# Substitutions in an antibody Fv against ribosomal protein uL22

The starting design is an antibody Fv, a pair of heavy and light variable domains, directed at bacterial large ribosomal subunit protein uL22.

Target sequence: MAETKTGTQASMRFLRIAPRKIRLVAEMVRGKNVEEALNILRFTRKRSARHLTKLIKSAVANADQKGGVNVDRLYVGRLLVDGGPTLKRWRPRAMGRATPVRRRVSHITVVLEQRS

Starting design: VH: QVQLVQSGAEVKKTGSSVKVSCKASGYNFNSYTIHWVRQAPGQALEWMGHFNLEFDTIKYNDKFKGRVTLTVDRSMSTAYMELSSLRSEDTAMYYCKTGEIGPQYWGQGTMVTVSS VL: DIVMTQSPDSLAVSLGERATINCKSSQSIYLSILEKDLLTWYQQKPGQPPKLLIYWASSRGSGVPDRFSGSGSGTDFTLTISSLQAEDVAVYYCQNPYKLRITFGQGTKVEIK

Structure prediction before any mutation:
């Protein structure tokens, strides 16, 4: 009865935010020390900032559960933002028409690494 | 089913070395830290060091003054702890264990007896 | 290093009564990123390796009866056994897995009065 694979990574799937919007915030924190990344996200007023904060904290918790990790030396090594299925919706318009609206879904994976 | 199986009991003379093995099965050996903990008869637990297989890093308890060497064989899913320059006070039960939090798995222990 | 000091060294408690074990760390073991105190409690019965009881100061490990609870914060922590059972006779250890080094308390022996 081994734990499910947990590690230096954490994932969030089917997030209802477009991948492009998430990538803009992801660039701000990629390569940063975890503490610095969380401070950047704390003062970022984008919806994805809260989700990335939760994701990074979840990855830190996973690393802590495995033991033998110095949290001060963890940094955001990889931050992967993938597009998921596009959800189709309809937006009502005048004169009985409707136009399709595509709602994008994202999958995010953070991988923490440790500086030597 | 997760198992950590340690090598058998050892009787050693002062000044010699002992190498205890810990063979892991039932989980992803490369994703978890292996810790080594010892306990002298009637005494408290004492952490000796760990090998973080995910980050490939090692940390030793400085109290052993460089006498402990931790190694792994990833192909055999086996961790090793070698203690050199044995003293009578090194007589103890030596344990390997996985993880830090959540389900933990401990080896059965290896009794090492050191005599003059 | 962070020194973990337990009290008492031994404790005799009647069956069904409350047992309280204290653990004090020489410095804070609070990890702000996780908002958790990194304190672990172990139970060790004779001839057996230790068993995880509590992690993050107050979270029970898998399969641990709810009569075991952990509390405290900062440097002062408590393990409580609300109604002592015969199978709870053991030595209890607190442990600091805080980022720099793993250290154990000296242990508290719990016996039936």
């Amino acid at each position: 009865m081994a734990e499910t694979k947990t590690g230096t990574q954490a994932s969030m799937r089917f997030l209802r935010i477009a991948p492009r919007k998430i990538r803009l915030v992801a660039e701000m924190v990629r390569g940063k020390n975890v503490e610095e990344a969380l401070n950047i996200l704390r003062f970022t007023r984008k919806r994805s900032a809260r989700h990335l904060t939760k994701l990074i904290k979840s990855a830190v918790a996973n690393a802590d559960q495995k033991g033998g990790v110095n949290v001060d030396r963890l940094y955001v090594g990889r931050l992967l933002v993938d597009g998921g299925p596009t959800l189709k919706r309809w937006r009502p318009r005048a004169m009985g028409r409707a136009t399709p609206v595509r709602r994008r879904v994202s999958h995010i994976t953070v991988v923490l690494e440790q500086r030597s | 089913q997760v198992q950590l199986v340690q090598s058998g009991a050892e009787v050693k003379k002062t000044g010699s070395s002992v190498k205890v093995s810990c063979k892991a099965s039932g989980y992803n050996f490369n994703s978890y830290t292996i810790h080594w903990v010892r306990q002298a008869p009637g005494q408290a637990l004492e952490w000796m060091g760990h090998f973080n297989l995910e980050f490939d890093t090692i940390k030793y308890n400085d109290k052993f003054k460089g006498r402990v060497t931790l190694t792994v064989d990833r192909s055999m899913s086996t961790a090793y702890m070698e203690l050199s320059s044995l003293r009578s006070e090194d007589t103890a039960m030596y344990y390997c264990k996985t993880g830090e939090i959540g389900p933990q798995y401990w080896g059965q222990g290896t009794m090492v007896t050191v005599s003059s | 290093d962070i020194v973990m000091t337990q009290s008492p060294d031994s404790l005799a408690v009647s069956l069904g009564e409350r047992a309280t074990i204290n653990c004090k760390s020489s410095q804070s073991i609070y990890l702000s990123i996780l908002e958790k105190d990194l304190l672990t409690w172990y139970q060790q019965k004779p001839g057996q390796p230790p068993k995880l009881l509590i992690y993050w100061a107050s979270s029970r490990g898998s399969g641990v009866p709810d009569r075991f609870s952990g509390s405290g914060s900062g440097t002062d922590f408590t393990l409580t056994i609300s109604s002592l059972q015969a199978e709870d006779v053991a030595v209890y250890y607190c442990q600091n897995p805080y980022k720099l080094r793993i250290t154990f308390g000296q242990g508290t022996k719990v016996e039936i009065k």

All structures and binding effects here are computed, not measured. The prefixes H: and L: mark the binder's heavy and light chains, and unprefixed residues belong to the target. Numbering is sequential along each chain and follows no antibody scheme.

The Fv sits over the helix running from Lys57 to Lys66 and the glycine-rich loop after it. The heavy chain covers Lys66, Gly67 and Gly68, with H:Phe55 reaching the neighbouring strands. The light chain lays L:Ile33, L:Leu34 and L:Trp56 against the helical surface.

## H:Gly99Ser/H:Ile101Arg

If we introduce H:Gly99Ser/H:Ile101Arg, should we expect the binder to improve? Yes, an improvement is expected, and this variant becomes the current lead.

In CDR-H3, arginine keeps isoleucine's backbone hydrogen bond with Gln65 and adds a salt bridge to Asp64 and a hydrogen bond to its backbone. A positive charge plausibly suits this acidic spot. H:Ser99 only grazes the target, as glycine did, though its share cannot be separated.

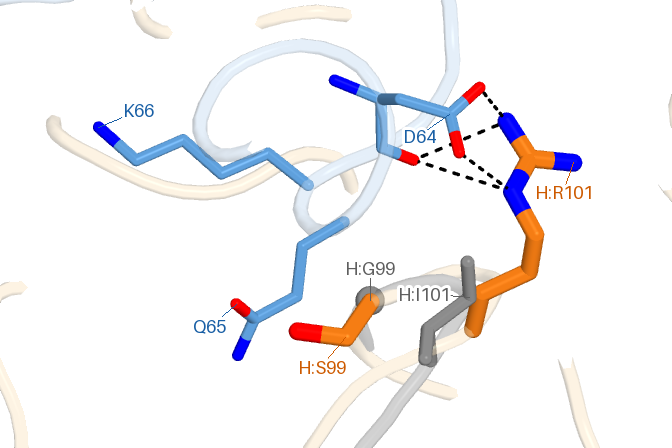
H:Gly99Ser/H:Ile101Arg near Asp64, Gln65 and Lys66, with old side chains gray, new ones orange and target residues blue. Only one of the repeated predictions is pictured each time, with dashes for its possible hydrogen bonds; a bond that most other predictions lack is treated as absent in the text.

## H:Phe55Val/L:Leu38Val

Does H:Phe55Val/L:Leu38Val raise binding? It doesn't; it lowers predicted binding.

The CDR-H2 phenylalanine rests on Gly7, Val69, Leu74, Glu113 and Gln114, and valine seems too short to reach them. L:Val38 gives up only a faint contact with Asp64, so the missing ring is the likelier cause.

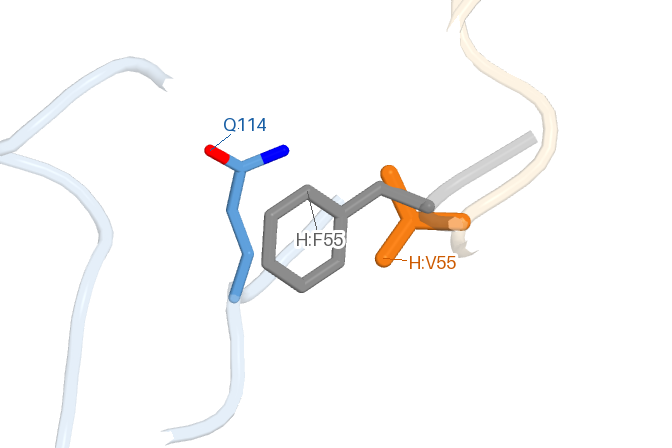
H:Phe55Val near Gln114, with the old binder overlaid on the new pose.

## H:Ser31Gly/L:Leu34Trp

Does H:Ser31Gly/L:Leu34Trp raise, lower or preserve binding to the target? It lowers predicted binding sharply.

The variant has no reliable modelled placement, so its contacts cannot be read. In the current lead, L:Leu34 of CDR-L1 fits against Val60, Ala61 and Asp64, where tryptophan may be too bulky. H:Ser31 only brushes Lys66, but glycine could also loosen CDR-H1.

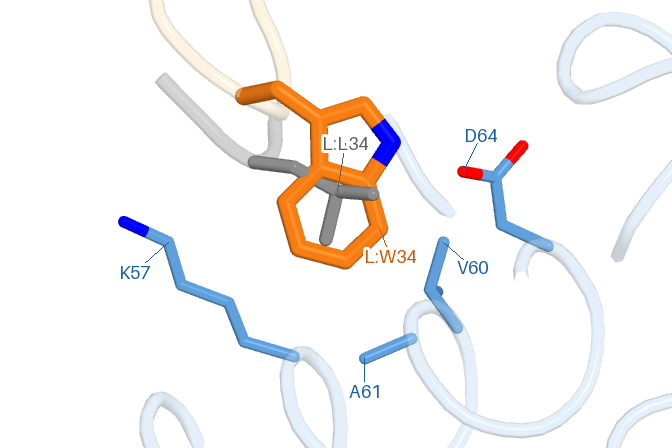
L:Leu34Trp beside Lys57, Val60, Ala61 and Asp64.

## H:Ser99Gly/H:Arg101Ile/L:Leu31Asn

Would H:Ser99Gly/H:Arg101Ile/L:Leu31Asn hurt how this binder sticks to the target? Yes, it is predicted to hurt badly.

Restoring the original CDR-H3 removes the arginine's salt bridge to Asp64. In CDR-L1, polar asparagine hardly reaches Val71, against which leucine was packed. The drop exceeds the earlier CDR-H3 gain, suggesting that asparagine carries its own cost.

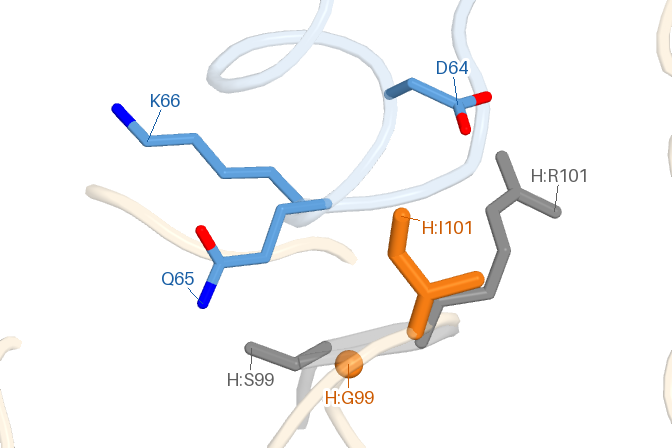
H:Ser99Gly/H:Arg101Ile near Asp64, Gln65 and Lys66.

## H:Thr57Gln/L:Ile33Tyr

Does H:Thr57Gln/L:Ile33Tyr weaken or strengthen the association? It weakens it in the model.

H:Gln57 turns a marginal contact with Gln114 into a hydrogen bond. L:Tyr33 hydrogen-bonds to Glu35 and leans on Val71, but leaves the hydrophobic patch of Val34, Leu38 and Val60 that isoleucine covered. The new polar bonds apparently fail to repay that loss.

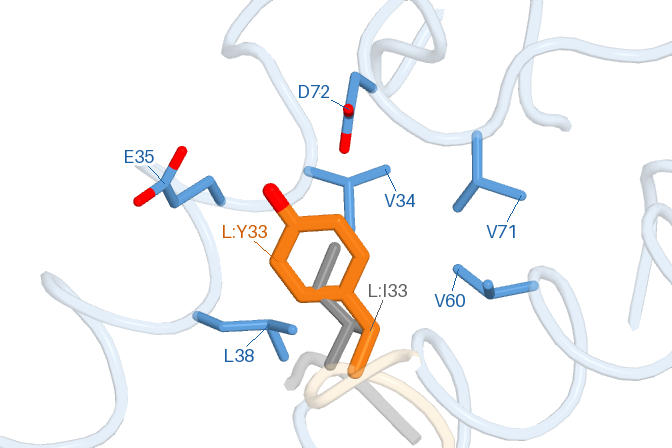
L:Ile33Tyr among Val34, Glu35, Leu38, Val60, Val71 and Asp72.

## H:Glu54Asp/H:Arg101Ser/L:Leu38Tyr

Does H:Glu54Asp/H:Arg101Ser/L:Leu38Tyr represent an improvement? No; predicted binding is about the same, and the current lead stays.

The shorter acid in CDR-H2 retains the hydrogen bond to Thr8 and the salt bridge with Lys66. Around Asp64, H:Ser101 gives up the arginine's bonds and L:Trp56 loses its hydrogen bond, while L:Tyr38 makes a new one. These changes may offset each other.

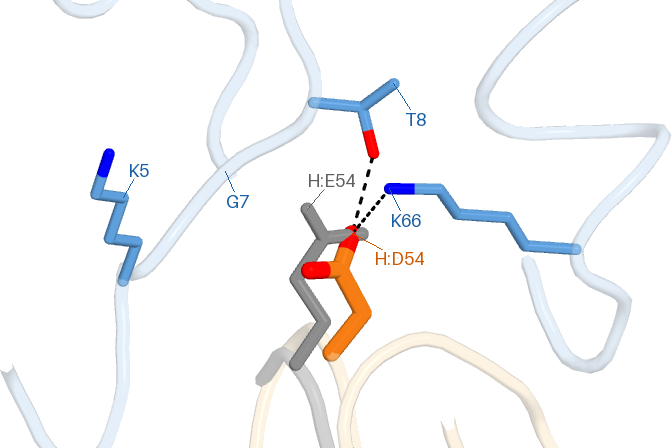
H:Glu54Asp beside Gly7, Thr8 and Lys66.

## H:Tyr32Asp/L:Ile33Glu

Should we expect H:Tyr32Asp/L:Ile33Glu to improve the binder? No, expect a steep decline.

No dependable pose emerges. Aspartate removes the CDR-H1 ring that lay against Lys66. Glutamate puts a charge where isoleucine met Val34, Leu38 and Val60, close to the like-charged Glu35. Either substitution could be responsible.

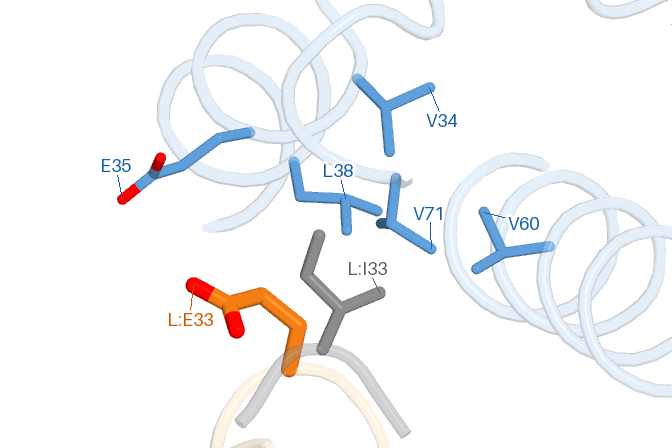
L:Ile33Glu near Val34, Glu35, Leu38 and Val60, with the variant overlaid on the earlier design's pose.

## H:Arg101Asn/H:Gly102Phe/L:Leu31Arg

Does H:Arg101Asn/H:Gly102Phe/L:Leu31Arg raise binding? It doesn't; computed binding falls.

H:Asn101 and H:Phe102 both hydrogen-bond to Gln65 through their backbones, but the salt bridge to Asp64 disappears. L:Arg31 trades packing on Val71 for a salt bridge with Asp72, while L:Lys99 loses its own bridge to that residue. The new charge thus seems merely to replace an existing partner.

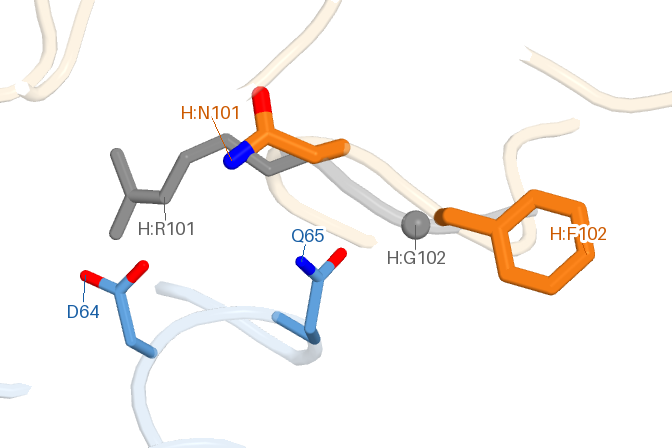
H:Arg101Asn/H:Gly102Phe near Asp64 and Gln65.

## H:Ser31Leu/H:Pro103Asn/L:Pro97Arg

Does H:Ser31Leu/H:Pro103Asn/L:Pro97Arg raise, lower or preserve binding? It raises predicted binding, and all three substitutions enter the current lead.

H:Leu31 reaches Thr6 and hydrogen-bonds to Lys66 through its backbone, where serine made little contact. In CDR-L3, proline had no lasting contact, whereas L:Arg97 forms a salt bridge with Asp64 and bonds to its backbone. Both plausibly help. H:Asn103, like the proline it replaces, does not engage the target.

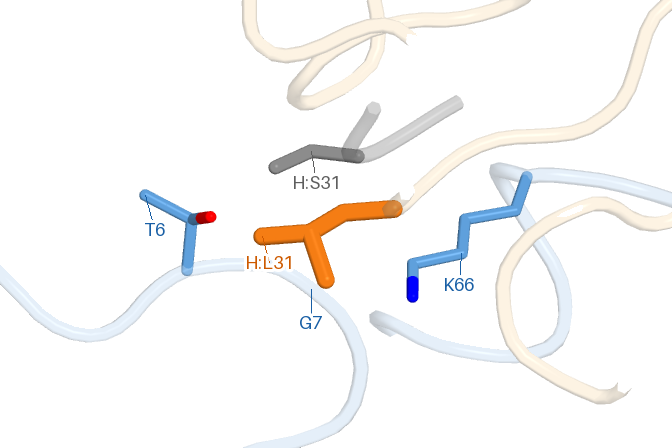
H:Ser31Leu beside Thr6, Gly7 and Lys66.

## H:Thr33Gln/L:Leu38Asp/L:Trp56Leu

Would H:Thr33Gln/L:Leu38Asp/L:Trp56Leu hurt the binder's hold? Yes, it is predicted to hurt greatly.

The pose shifts. H:Gln33 touches Lys66 and Gly68 but lacks threonine's hydrogen bond to the Gly67 backbone. In CDR-L2, leucine loses tryptophan's packing on Ala61 and Gln65 and its hydrogen bond to Asp64. L:Asp38 makes no lasting contact and may be repelled by Asp64. The damage cannot be assigned to any one substitution.

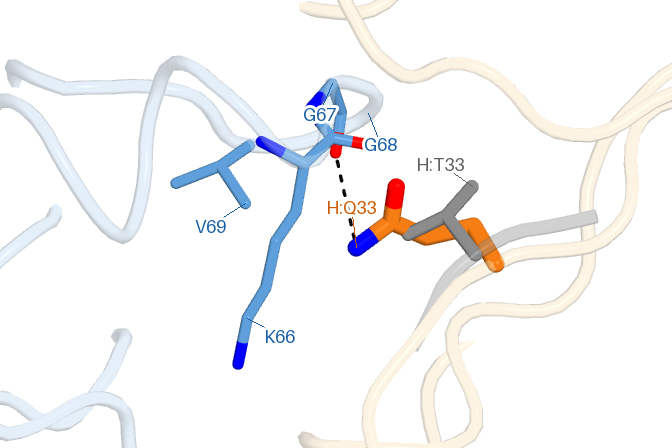
H:Thr33Gln along Lys66, Gly67, Gly68 and Val69.

## L:Ile33Tyr/L:Leu100Phe

Does L:Ile33Tyr/L:Leu100Phe weaken or strengthen the association? It weakens it greatly in the model.

Tyrosine again leaves Val34 and Val60, this time hydrogen-bonding to Glu35 and Asp72. In CDR-L3, phenylalanine meets Gly68, Val69 and Asn70 just as leucine did. The recurrence casts suspicion on L:Tyr33, though the contacts do not explain the larger drop.

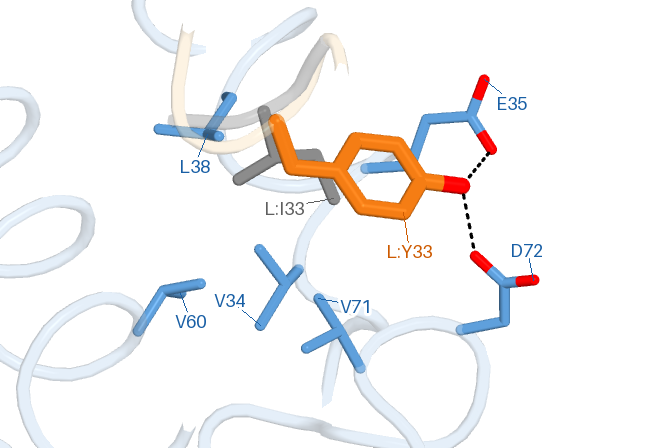
L:Ile33Tyr near Val34, Glu35, Val60, Val71 and Asp72.

## L:Leu31Phe/L:Leu38Gln

Does L:Leu31Phe/L:Leu38Gln represent an improvement? Yes, a predicted improvement, and it becomes the current lead.

Phenylalanine keeps leucine's contact with Val71 and extends to Val60 and Asp64, probably filling this largely nonpolar surface better. Glutamine hydrogen-bonds to Asp64, which L:Leu38 only skimmed. The gain comes even though L:Lys99 loses its salt bridge with Asp72.

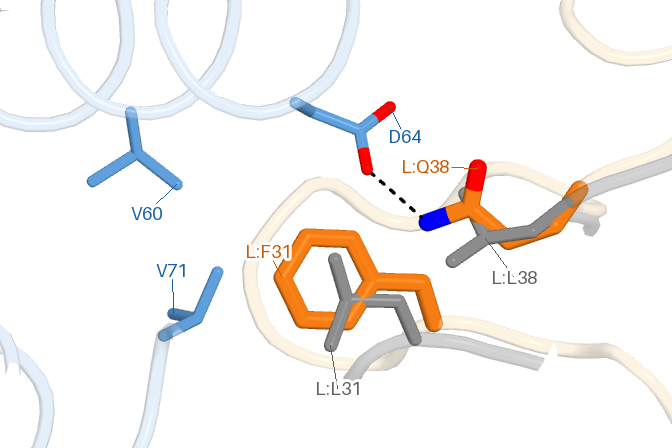
L:Leu31Phe/L:Leu38Gln beside Val60, Asp64 and Val71.

## H:Leu31Asp/L:Phe31Leu/L:Arg97Tyr

If we introduce H:Leu31Asp/L:Phe31Leu/L:Arg97Tyr, should we expect an improvement? No, expect a decline.

H:Asp31 keeps the backbone bond to Lys66 but loses Thr6. L:Leu31 retreats to Val71 alone, and L:Tyr97 replaces none of the arginine's contacts with Asp64. Each removes something gained earlier, so the cost may be shared.

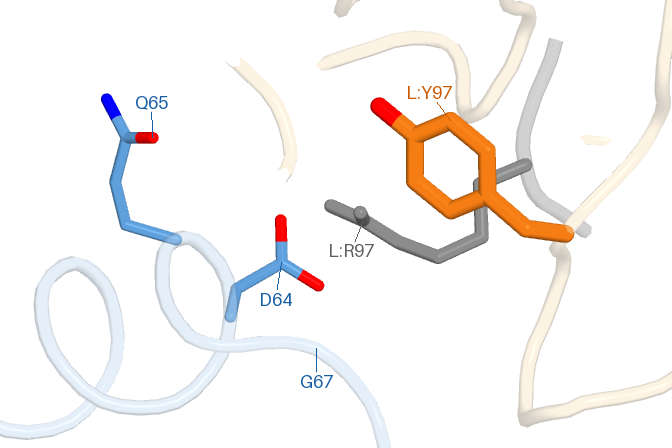
L:Arg97Tyr near Asp64, Gln65 and Gly67.

## H:Gly26Pro/H:Leu31Pro

Does H:Gly26Pro/H:Leu31Pro raise binding? It doesn't; it lowers predicted binding substantially.

H:Pro31 loses both the packing on Thr6 and the backbone bond to Lys66, and the pose moves. Position H:26 makes no steady contact before or after. Proline restricts the backbone, so either substitution could distort CDR-H1.

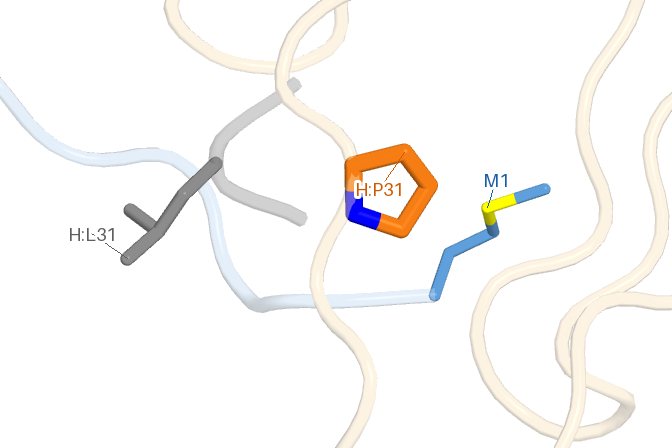
H:Leu31Pro with target Met1, the old binder overlaid on the new pose.

## The best design and what uL22 wants

The best design carries H:Ser31Leu/H:Gly99Ser/H:Ile101Arg/H:Pro103Asn and L:Leu31Phe/L:Leu38Gln/L:Pro97Arg. It is predicted to bind far better than the start, and its interface is modelled with confidence.

Final design: VH: QVQLVQSGAEVKKTGSSVKVSCKASGYNFNLYTIHWVRQAPGQALEWMGHFNLEFDTIKYNDKFKGRVTLTVDRSMSTAYMELSSLRSEDTAMYYCKTSERGNQYWGQGTMVTVSS VL: DIVMTQSPDSLAVSLGERATINCKSSQSIYFSILEKDQLTWYQQKPGQPPKLLIYWASSRGSGVPDRFSGSGSGTDFTLTISSLQAEDVAVYYCQNRYKLRITFGQGTKVEIK

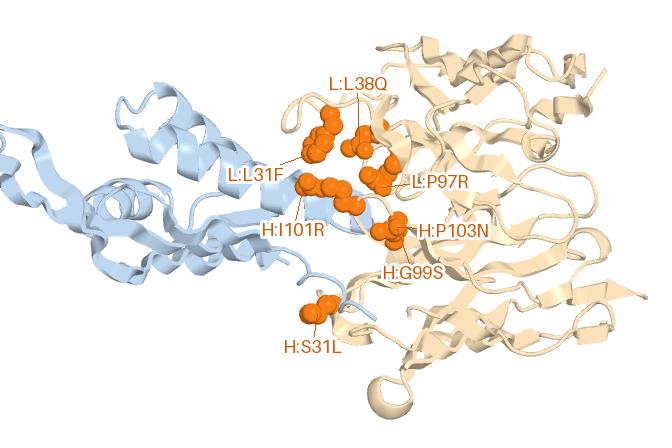
The whole final complex, with the target pale blue, the binder pale orange and side chains that differ from the start as orange spheres.

The predictions favor positive charge and hydrogen-bond donors around Asp64, supplied by L:Arg97, L:Gln38 and L:Trp56. H:Arg101 now bonds to Asn62 and the Ser58 backbone instead. They also favor hydrophobic cover for Val60, Ala61 and Val71, with an aromatic ring at L:31 and leucine at L:34. Isoleucine at L:33 is worth keeping, although it is not among the final design's main contacts.

On the heavy side, the favored arrangement places an acid at H:54 and the H:Tyr32 ring against Lys66, leucine at H:31 against Thr6, and a large ring at H:55 over Val69 and Leu74. H:Thr33, H:His35, H:Asn52 and H:Ser99 hydrogen-bond to the backbone from Gln65 to Gly68.

Since every variant combines substitutions, individual warnings remain inferences. The predictions disfavor tyrosine or glutamate at L:33, asparagine or arginine at L:31, tryptophan at L:34, smaller side chains at H:55 or L:56, and prolines in CDR-H1. Above all, they discourage trading hydrophobic packing for polar bonds at the edge of the site.